The target was a type II toxin-antitoxin system PemK/MazF family toxin from a Candidatus Pacearchaeota archaeon.

Target sequence: MKKEYHKGEVIISHFPFSNLKSSIKRPAVVIANLKGEDLILCQITSKSHISDPYQINLGINDFSEGGLKRESFIKPSIIFTIRKSLILYYAGKVSEKKIKEVEEKICEIICG

Starting antibody Fv, with heavy (HC) and light (LC) chains each numbered sequentially: VH: EVQLLESGGGLVQPGGSLRLSCAASGFTLRNYATSWVRQAPGKGLEWVSAISKGDGSTYYADSVKGRFTISRDNSKNTLYLQMNSLRAEDTAVYYCAKLNFDDGYWGQGTLVTVSS VL: DIQMTQSPSSLSASVGDRVTITCRASQSIGTPVNWYQQKPGKAPKLLIYAFDELQSGVPSRFSGSGSGTDFTLTISSLQPEDFATYYCQQFEGGYISTFGQGTKVEIK

Predicted starting complex, target first:
């Protein structure tokens, strides 16, 4: 298990918001470490939703390390906290430009 | 279709130099990590070097650090390994490989023999 | 740096046998583990990526499992074309690869 996770890193995990989650692996980008063993994440999906004005494109050129097989979208409107022990593996890191874009979109949602 | 085609292997004396090339097709080198992995006759796989996607940071096994240099030419979609100060223990088949978290494609290999 | 130790180093088996190959990392680092098959004179071929994901075109008799430091490749019913050498591989960071020493699977 990776001991430290940093902002902008992409992880794969089972997410606990449904009774079927042990069979569903999903990517997410790390937004923050909390004190203790918890992380704040934004969801990543392979599906674009025209009704989500906040989604952010995530392509192969947006990763400084690693990547995802499919063209994807970061969803700043879908933020959650998980325990580090639920992380299955590290899948990559987005560029500094991309993580700033995500942070700005989150601030737009929360502050605006 | 991902393809990796190595060239530049051959017979060289100890202390000599060779430059290996790997022509990549079916993907853009700068978007993926690419690596050199070698296999001495009758032995297992030994990672040698990698170059990162994007900024092109380079990584080397301790056994080759300071003697080998990985590089790429994005305009030719070609990976290189410059091998200097060659030793008998560098004798191996050298594979060019696209090794990323979710894939592993390999070329056919090129033989480097370091012998008097 | 991590070290990957495979066991066994070699094994003999008959067609139809269940074969299990293990790989142990010297420490848990939480990066993907991949498995490769290599036949004499050929380049390695990816079988399993990210611990347990089956590569496209690989028969379903191959499976991967494990977490932490202990990883397993299983062949549920060995076929004649499966006699080969198998390697585990783990990434250190995003780019450094460490291979196990290999497991040769031979016909009994």
């Amino acid at each position: 298990m990776k001991k430290e996770y940093h902002k902008g890193e992409v992880i794969i995990s089972h997410f606990p918001f449904s009774n079927l989650k042990s069979s569903i692996k999903r990517p997410a980008v790390v937004i923050a470490n909390l004190k203790g063993e918890d992380l704040i994440l934004c969801q990543i999906t392979s599906k674009s939703h025209i009704s989500d004005p906040y989604q952010i494109n995530l392509g192969i050129n947006d990763f400084s390390e690693g990547g995802l097989k499919r063209e994807s979208f970061i969803k700043p409107s879908i933020i959650f906290t998980i325990r580090k022990s639920l992380i299955l593996y590290y899948a990559g890191k987005v560029s500094e430009k991309k993580i700033k874009e995500v942070e700005e979109k989150i601030c737009e949602i929360i502050c605006g | 279709e991902v393809q990796l085609l190595e060239s530049g292997g051959g017979l060289v004396q100890p202390g000599g130099s060779l430059r290996l090339s790997c022509a990549a097709s079916g993907f853009t080198l700068r978007n993926y990590a690419t690596s050199w992995v070698r296999q001495a006759p009758g032995k297992g796989l030994e990672w040698v070097s990698a170059i990162s996607k994007g900024d092109g940071s380079t990584y080397y096994a301790d056994s080759v650090k300071g003697r080998f240099t990985i590089s790429r030419d994005n305009s030719k979609n070609t990976l290189y390994l410059q091998m200097n100060s060659l030793r008998a223990e560098d004798t191996a088949v050298y594979y060019c490989a696209k090794l990323n978290f979710d894939d592993g494609y390999w070329g056919q290999g090129t033989l480097v023999t370091v012998s008097s | 740096d991590i070290q990957m130790t495979q066991s066994p180093s070699s094994l003999s088996a008959s067609v139809g046998d269940r074969v299990t190959i293990t790989c142990r990392a010297s420490q848990s680092i939480g990066t993907p583990v991949n498995w490769y098959q290599q036949k004499p004179g050929k380049a390695p071929k990816l079988l399993i990526y990210a611990f347990d994901e089956l590569q496209s075109g690989v028969p379903s008799r191959f499976s991967g499992s494990g977490s932490g430091t202990d990883f397993t490749l299983t062949i549920s019913s060995l076929q004649p074309e499966d006699f080969a050498t198998y390697y585990c591989q783990q990434f250190e960071g995003g780019y450094i690869s460490t291979f196990g020493q290999g497991t040769k699977v031979e016909i009994k």

All structures and binding effects described here were computed, not measured.

Round 1 tested HC F101L, which was predicted to impair binding. In the starting design, HC Phe101 of CDR-H3 rested against Tyr90 and Ala91 on a target strand. With leucine, the complex could not be modelled reliably. Leucine is still hydrophobic, so the loss suggested that the size or flat shape of the ring mattered.

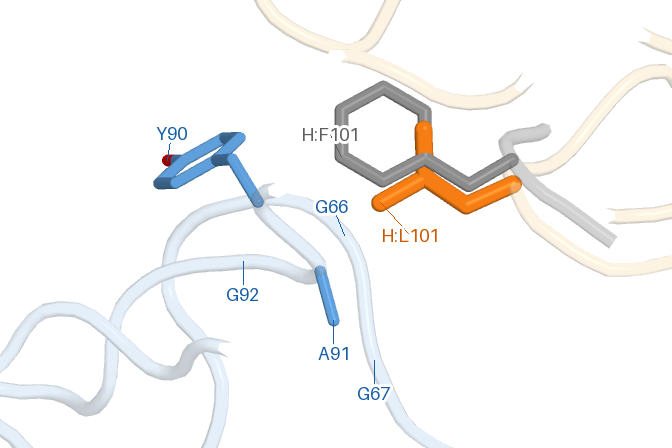
HC F101L near target Tyr90 and Ala91, with the old side chain in gray, the new one in orange and target residues in blue. In every panel, a dashed line is a polar contact in that particular model; the description keeps to bonds found in a majority of the models.

In round 2, HC K53M + LC G30V ranked far lower. HC Lys53 in CDR-H2 had hydrogen-bonded to the backbone of target Ile60, Phe63 and Gly66, while LC Gly30 in CDR-L1 had made a backbone-to-backbone hydrogen bond with target Tyr90. Methionine lacks lysine's amino group, and valine adds a branch close to the main chain. No dependable pose emerged, and the effects could not be separated.

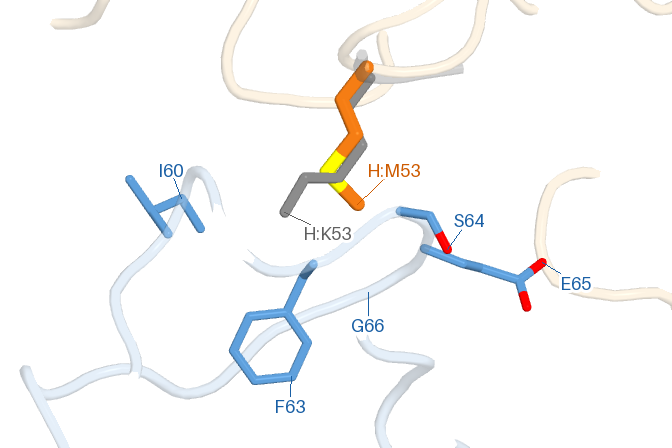
HC K53M, overlaid on the earlier pose, beside target Ile60 and Phe63 through Gly66.

The calculation strongly disfavored HC F101K + LC D52V in round 3. The pair put a charge where the ring had met target Tyr90 and Ala91, and removed the CDR-L2 carboxylate that had formed a salt bridge with target Lys25. Either could have been costly, but the variant's placement was too uncertain to say more.

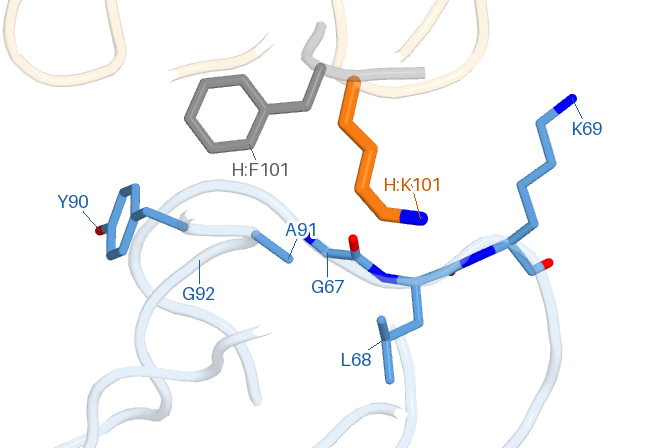
HC F101K, overlaid on the earlier pose, near target Lys69, Tyr90 and Ala91.

Round 4 made a single substitution, HC K53I, and scored far below the starting design. Lysine's terminal amino group is well suited to gathering backbone carbonyls such as those of target Ile60, Phe63 and Gly66. Isoleucine is shorter and has no side-chain donor, which probably explained the loss, although its own contacts could not be established.

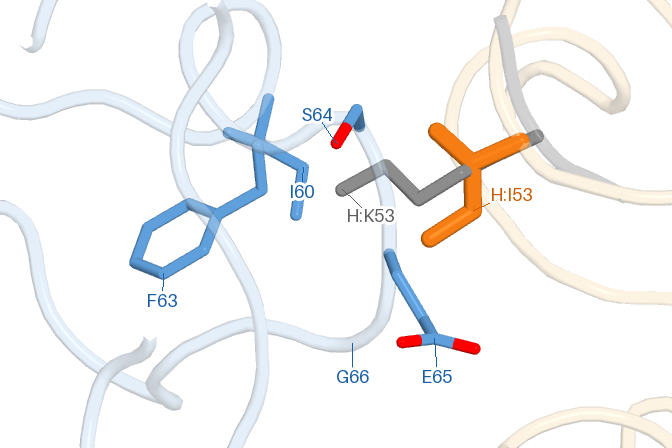
HC K53I, overlaid on the earlier pose, with target Ile60, Phe63 and Gly66.

LC G30E, in round 5, came out far behind in the prediction. Glycine's backbone bond to target Tyr90 gave way to an unresolved binding mode. Both the added bulk and the negative charge were possible causes, and this variant alone could not distinguish them.

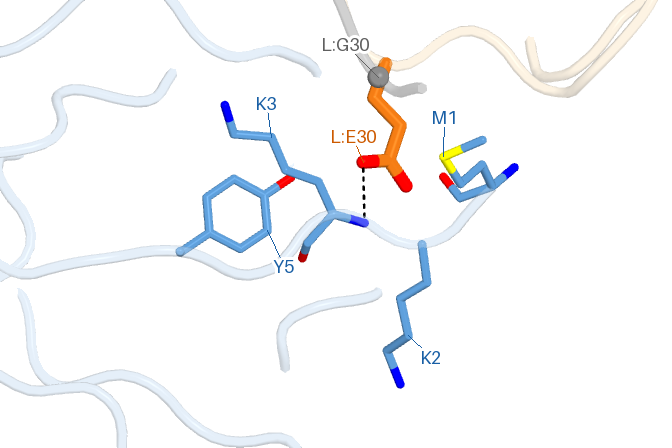
LC G30E beside target Met1, Lys2, Lys3 and Tyr5.

With HC F101I, round 6 was predicted to impair binding severely. As with leucine, no trustworthy pose replaced the one in which phenylalanine lay on target Tyr90 and Ala91. The two results pointed to a preference for the aromatic ring over aliphatic side chains.

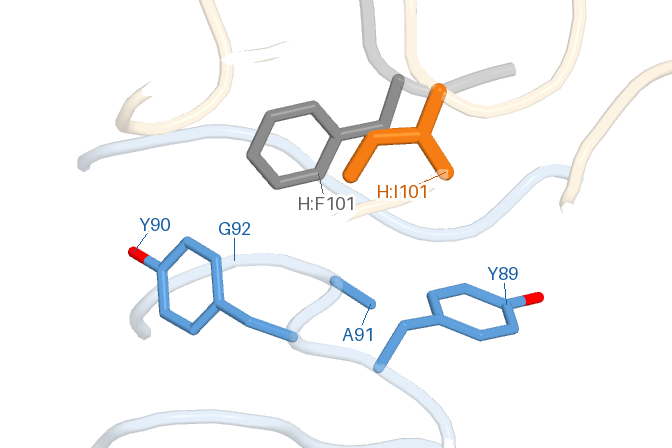
HC F101I next to the target strand from Tyr89 to Gly92.

Round 7 combined LC S28A + A50T and ranked about level with the starting design. In CDR-L1, Ser28's hydrogen bond to the backbone of target Met1 was lost, and alanine only grazed target Lys2. In CDR-L2, threonine leaned on target Tyr89 as alanine had. Both sites seemed tolerant of small changes, unless the effects cancelled. Neither substitution was kept.

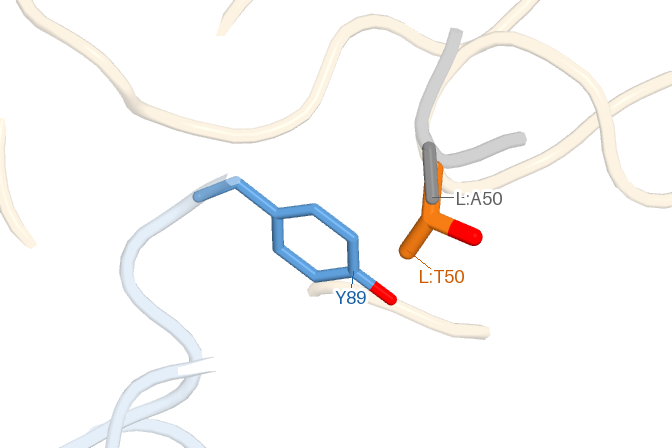
LC A50T beside target Tyr89.

In round 8, LC G30R was strongly favored by the calculation. Arginine preserved the backbone bond to target Tyr90 and reached surface that glycine could not. It lay against target Lys3, Tyr5 and Tyr90, hydrogen-bonded to the backbone of Glu4 and formed a salt bridge with Glu9. There was evidently room for a long side chain, so the earlier glutamate may have suffered from bringing a like charge toward Glu9. This variant became the working design.

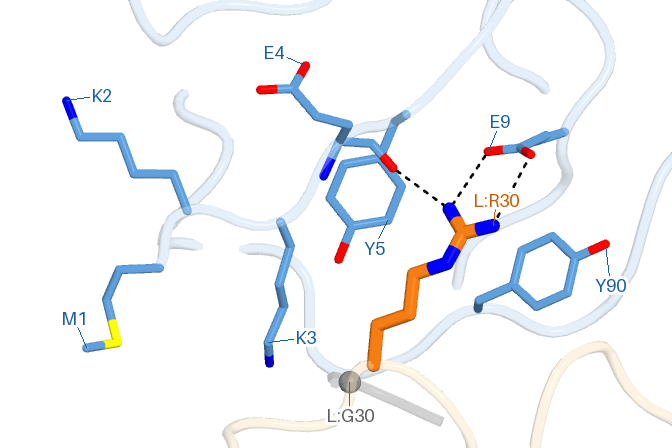
LC G30R among target Lys3, Glu4, Tyr5, Glu9 and Tyr90.

HC K53M + LC R30W + LC Y49Q scored far below the working design in round 9. The set removed the lysine that bonded to the target backbone, the arginine paired with target Glu9, and a framework tyrosine that lay against target Lys69. The resulting pose was unreliable, and no single substitution could be blamed.

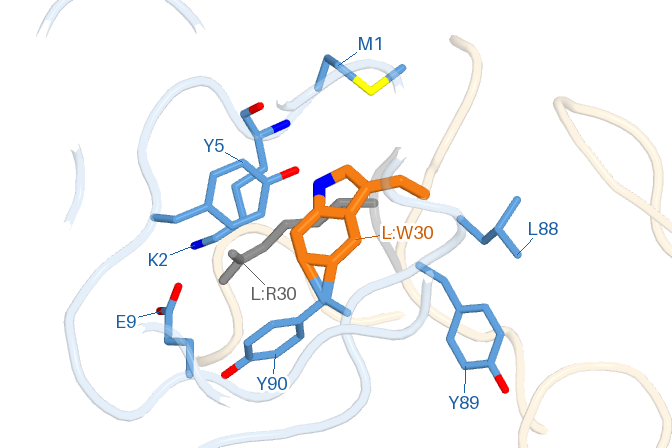
LC R30W near target Tyr5, Glu9, Tyr89 and Tyr90.

Round 10 brought LC P32V + Y49D + G93K, which the calculation heavily disfavored. Pro32 in CDR-L1 had sat against target Tyr89, Tyr49 against Lys69, and Gly93 in CDR-L3 at the edge of Glu65. The new charges were nominally complementary to those neighbors, yet no convincing complex formed. Lost packing or altered loop shapes may have outweighed any attraction.

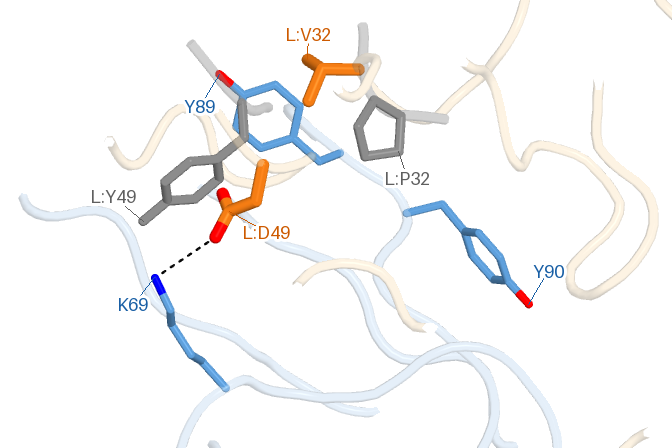
LC P32V and Y49D with target Lys69, Tyr89 and Tyr90.

For round 11, HC K53M + F101V ranked far lower. It gave up both the lysine's hydrogen bonds and the ring's contact with target Gly66, Tyr90 and Ala91. Its pose remained undetermined, but the outcome agreed with the earlier single substitutions at both sites.

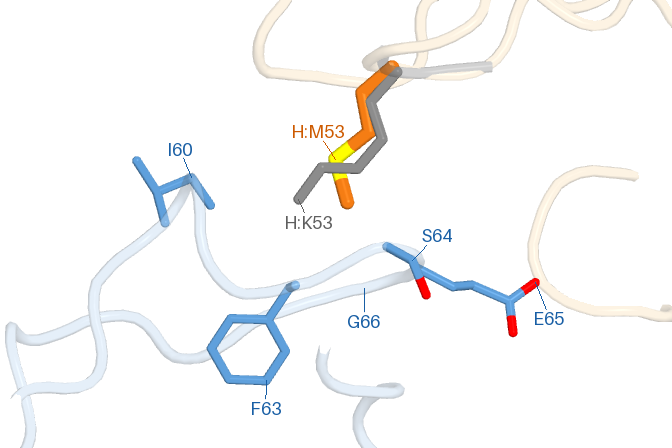
HC K53M, overlaid on the earlier pose, facing target Ile60 and Phe63 through Gly66.

Round 12 introduced HC N31S + LC Q55E and was predicted to improve binding. In CDR-H1, Asn31 had only brushed target Ile60 and Asn61, whereas serine hydrogen-bonded to Asn61. In CDR-L2, Gln55 had scarcely reached target Lys69, whereas the similarly sized but charged glutamate formed a salt bridge with it. Each turned a marginal contact into a specific one, though their shares of the gain were unknown. Both entered the working design.

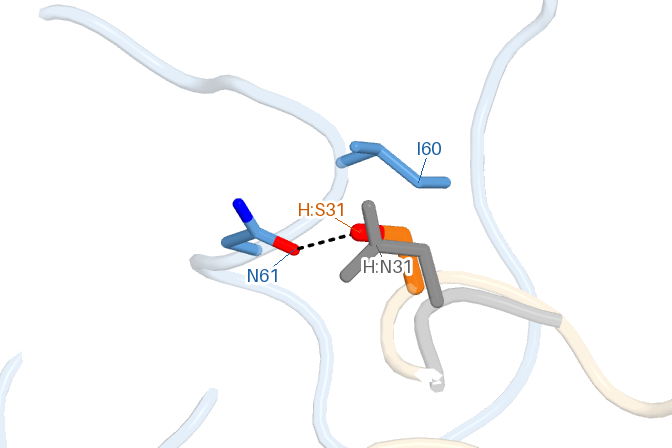
HC N31S beside target Ile60 and Asn61.

HC K53Q + F101I came out far behind in the prediction in round 13. Glutamine kept the hydrogen bond to the backbone of target Gly66 but not those to Ile60 and Phe63, so a neutral amide appeared to be an incomplete substitute for lysine. Isoleucine still touched target Tyr90 and Ala91, exchanging Gly66 for Tyr89. Elsewhere, LC Gly94 lost its backbone hydrogen bond to target Glu65. Covering much the same surface did not preserve the ranking.

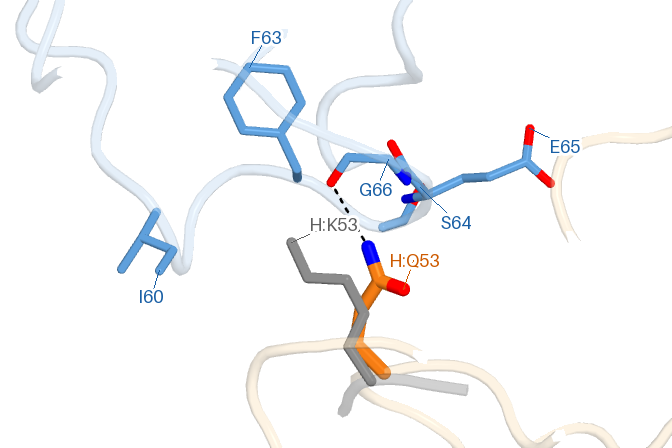
HC K53Q with target Ile60, Phe63, Ser64, Glu65 and Gly66.

In round 14, HC D102F + LC I29S + LC G94A scored above the working design. HC Asp102 in CDR-H3 had touched target Lys69 and hydrogen-bonded to its backbone. Phenylalanine gave up that bond but spread across Gly67, Leu68 and Lys69. LC Ser29 retained isoleucine's backbone hydrogen bond to target Lys3, and LC Ala94 traded glycine's hydrogen bond to target Glu65 for packing. Meanwhile, HC Lys53 stopped packing against target Phe63, and HC Phe101 against Gly66. The new ring's broader coverage was a plausible source of the gain, but it was never tested alone. All three substitutions were carried forward.

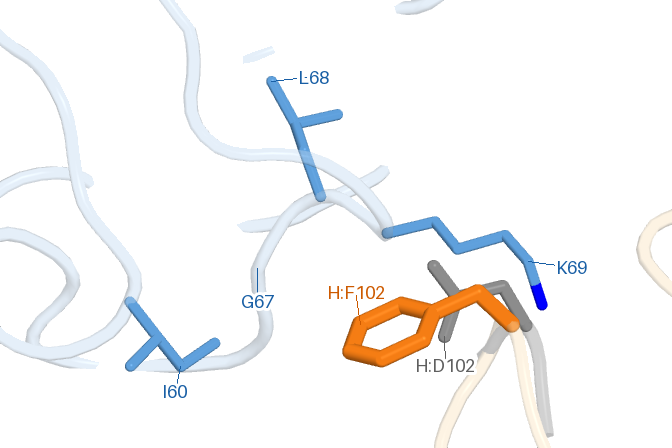
HC D102F near target Gly67, Leu68 and Lys69.

Round 15 tested HC S31K + HC K53M + LC E53W, and the variant ranked lower. HC Lys31 still hydrogen-bonded to target Asn61. HC Met53 stayed against target Glu65 but lost the bonds to the backbone of Ile60, Phe63 and Gly66, and LC Trp53 in CDR-L2 replaced a salt bridge to target Lys25 with packing. HC Phe102 gained a backbone hydrogen bond to target Lys69, which apparently did not offset these polar losses. The working design was unchanged.

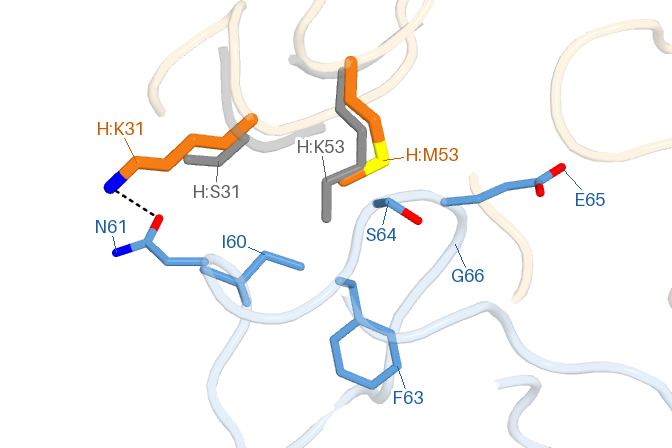
HC K53M and S31K with target Ile60, Asn61 and Phe63 through Gly66.

The best design was that of round 14, carrying HC N31S + D102F and LC I29S + G30R + Q55E + G94A. It ranked far above the start, with a confidently predicted interface.

Its sequence: VH: EVQLLESGGGLVQPGGSLRLSCAASGFTLRSYATSWVRQAPGKGLEWVSAISKGDGSTYYADSVKGRFTISRDNSKNTLYLQMNSLRAEDTAVYYCAKLNFFDGYWGQGTLVTVSS VL: DIQMTQSPSSLSASVGDRVTITCRASQSSRTPVNWYQQKPGKAPKLLIYAFDELESGVPSRFSGSGSGTDFTLTISSLQPEDFATYYCQQFEGAYISTFGQGTKVEIK

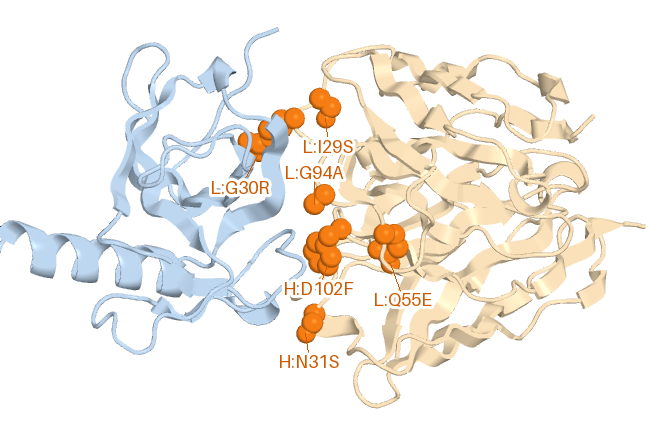
The whole final complex, with the target in pale blue, the binder in pale orange and side chains that differ from the start as orange spheres.

For this target, the predictions favored three residues most clearly: lysine at HC 53 to bond with the backbone of target Ile60, Phe63 and Gly66; phenylalanine at HC 101 to cover target Tyr90 and Ala91; and arginine at LC 30 to reach target Glu4 and Glu9 while keeping the backbone bond to Tyr90. Every variant that replaced one of them ranked lower.

With support only from combined substitutions, they also favored serine at HC 31 for target Asn61, an aromatic ring at HC 102 over target Gly67 to Lys69, and glutamate at LC 55 for target Lys69. The best design retained acids at LC 52 and 53 opposite target Lys25, LC Tyr49 against Lys69, and LC Pro32, Ala50 and Phe51 around Tyr89. The calculations argued chiefly against hydrophobic residues at HC 53, aliphatic ones at HC 101 and glutamate at LC 30.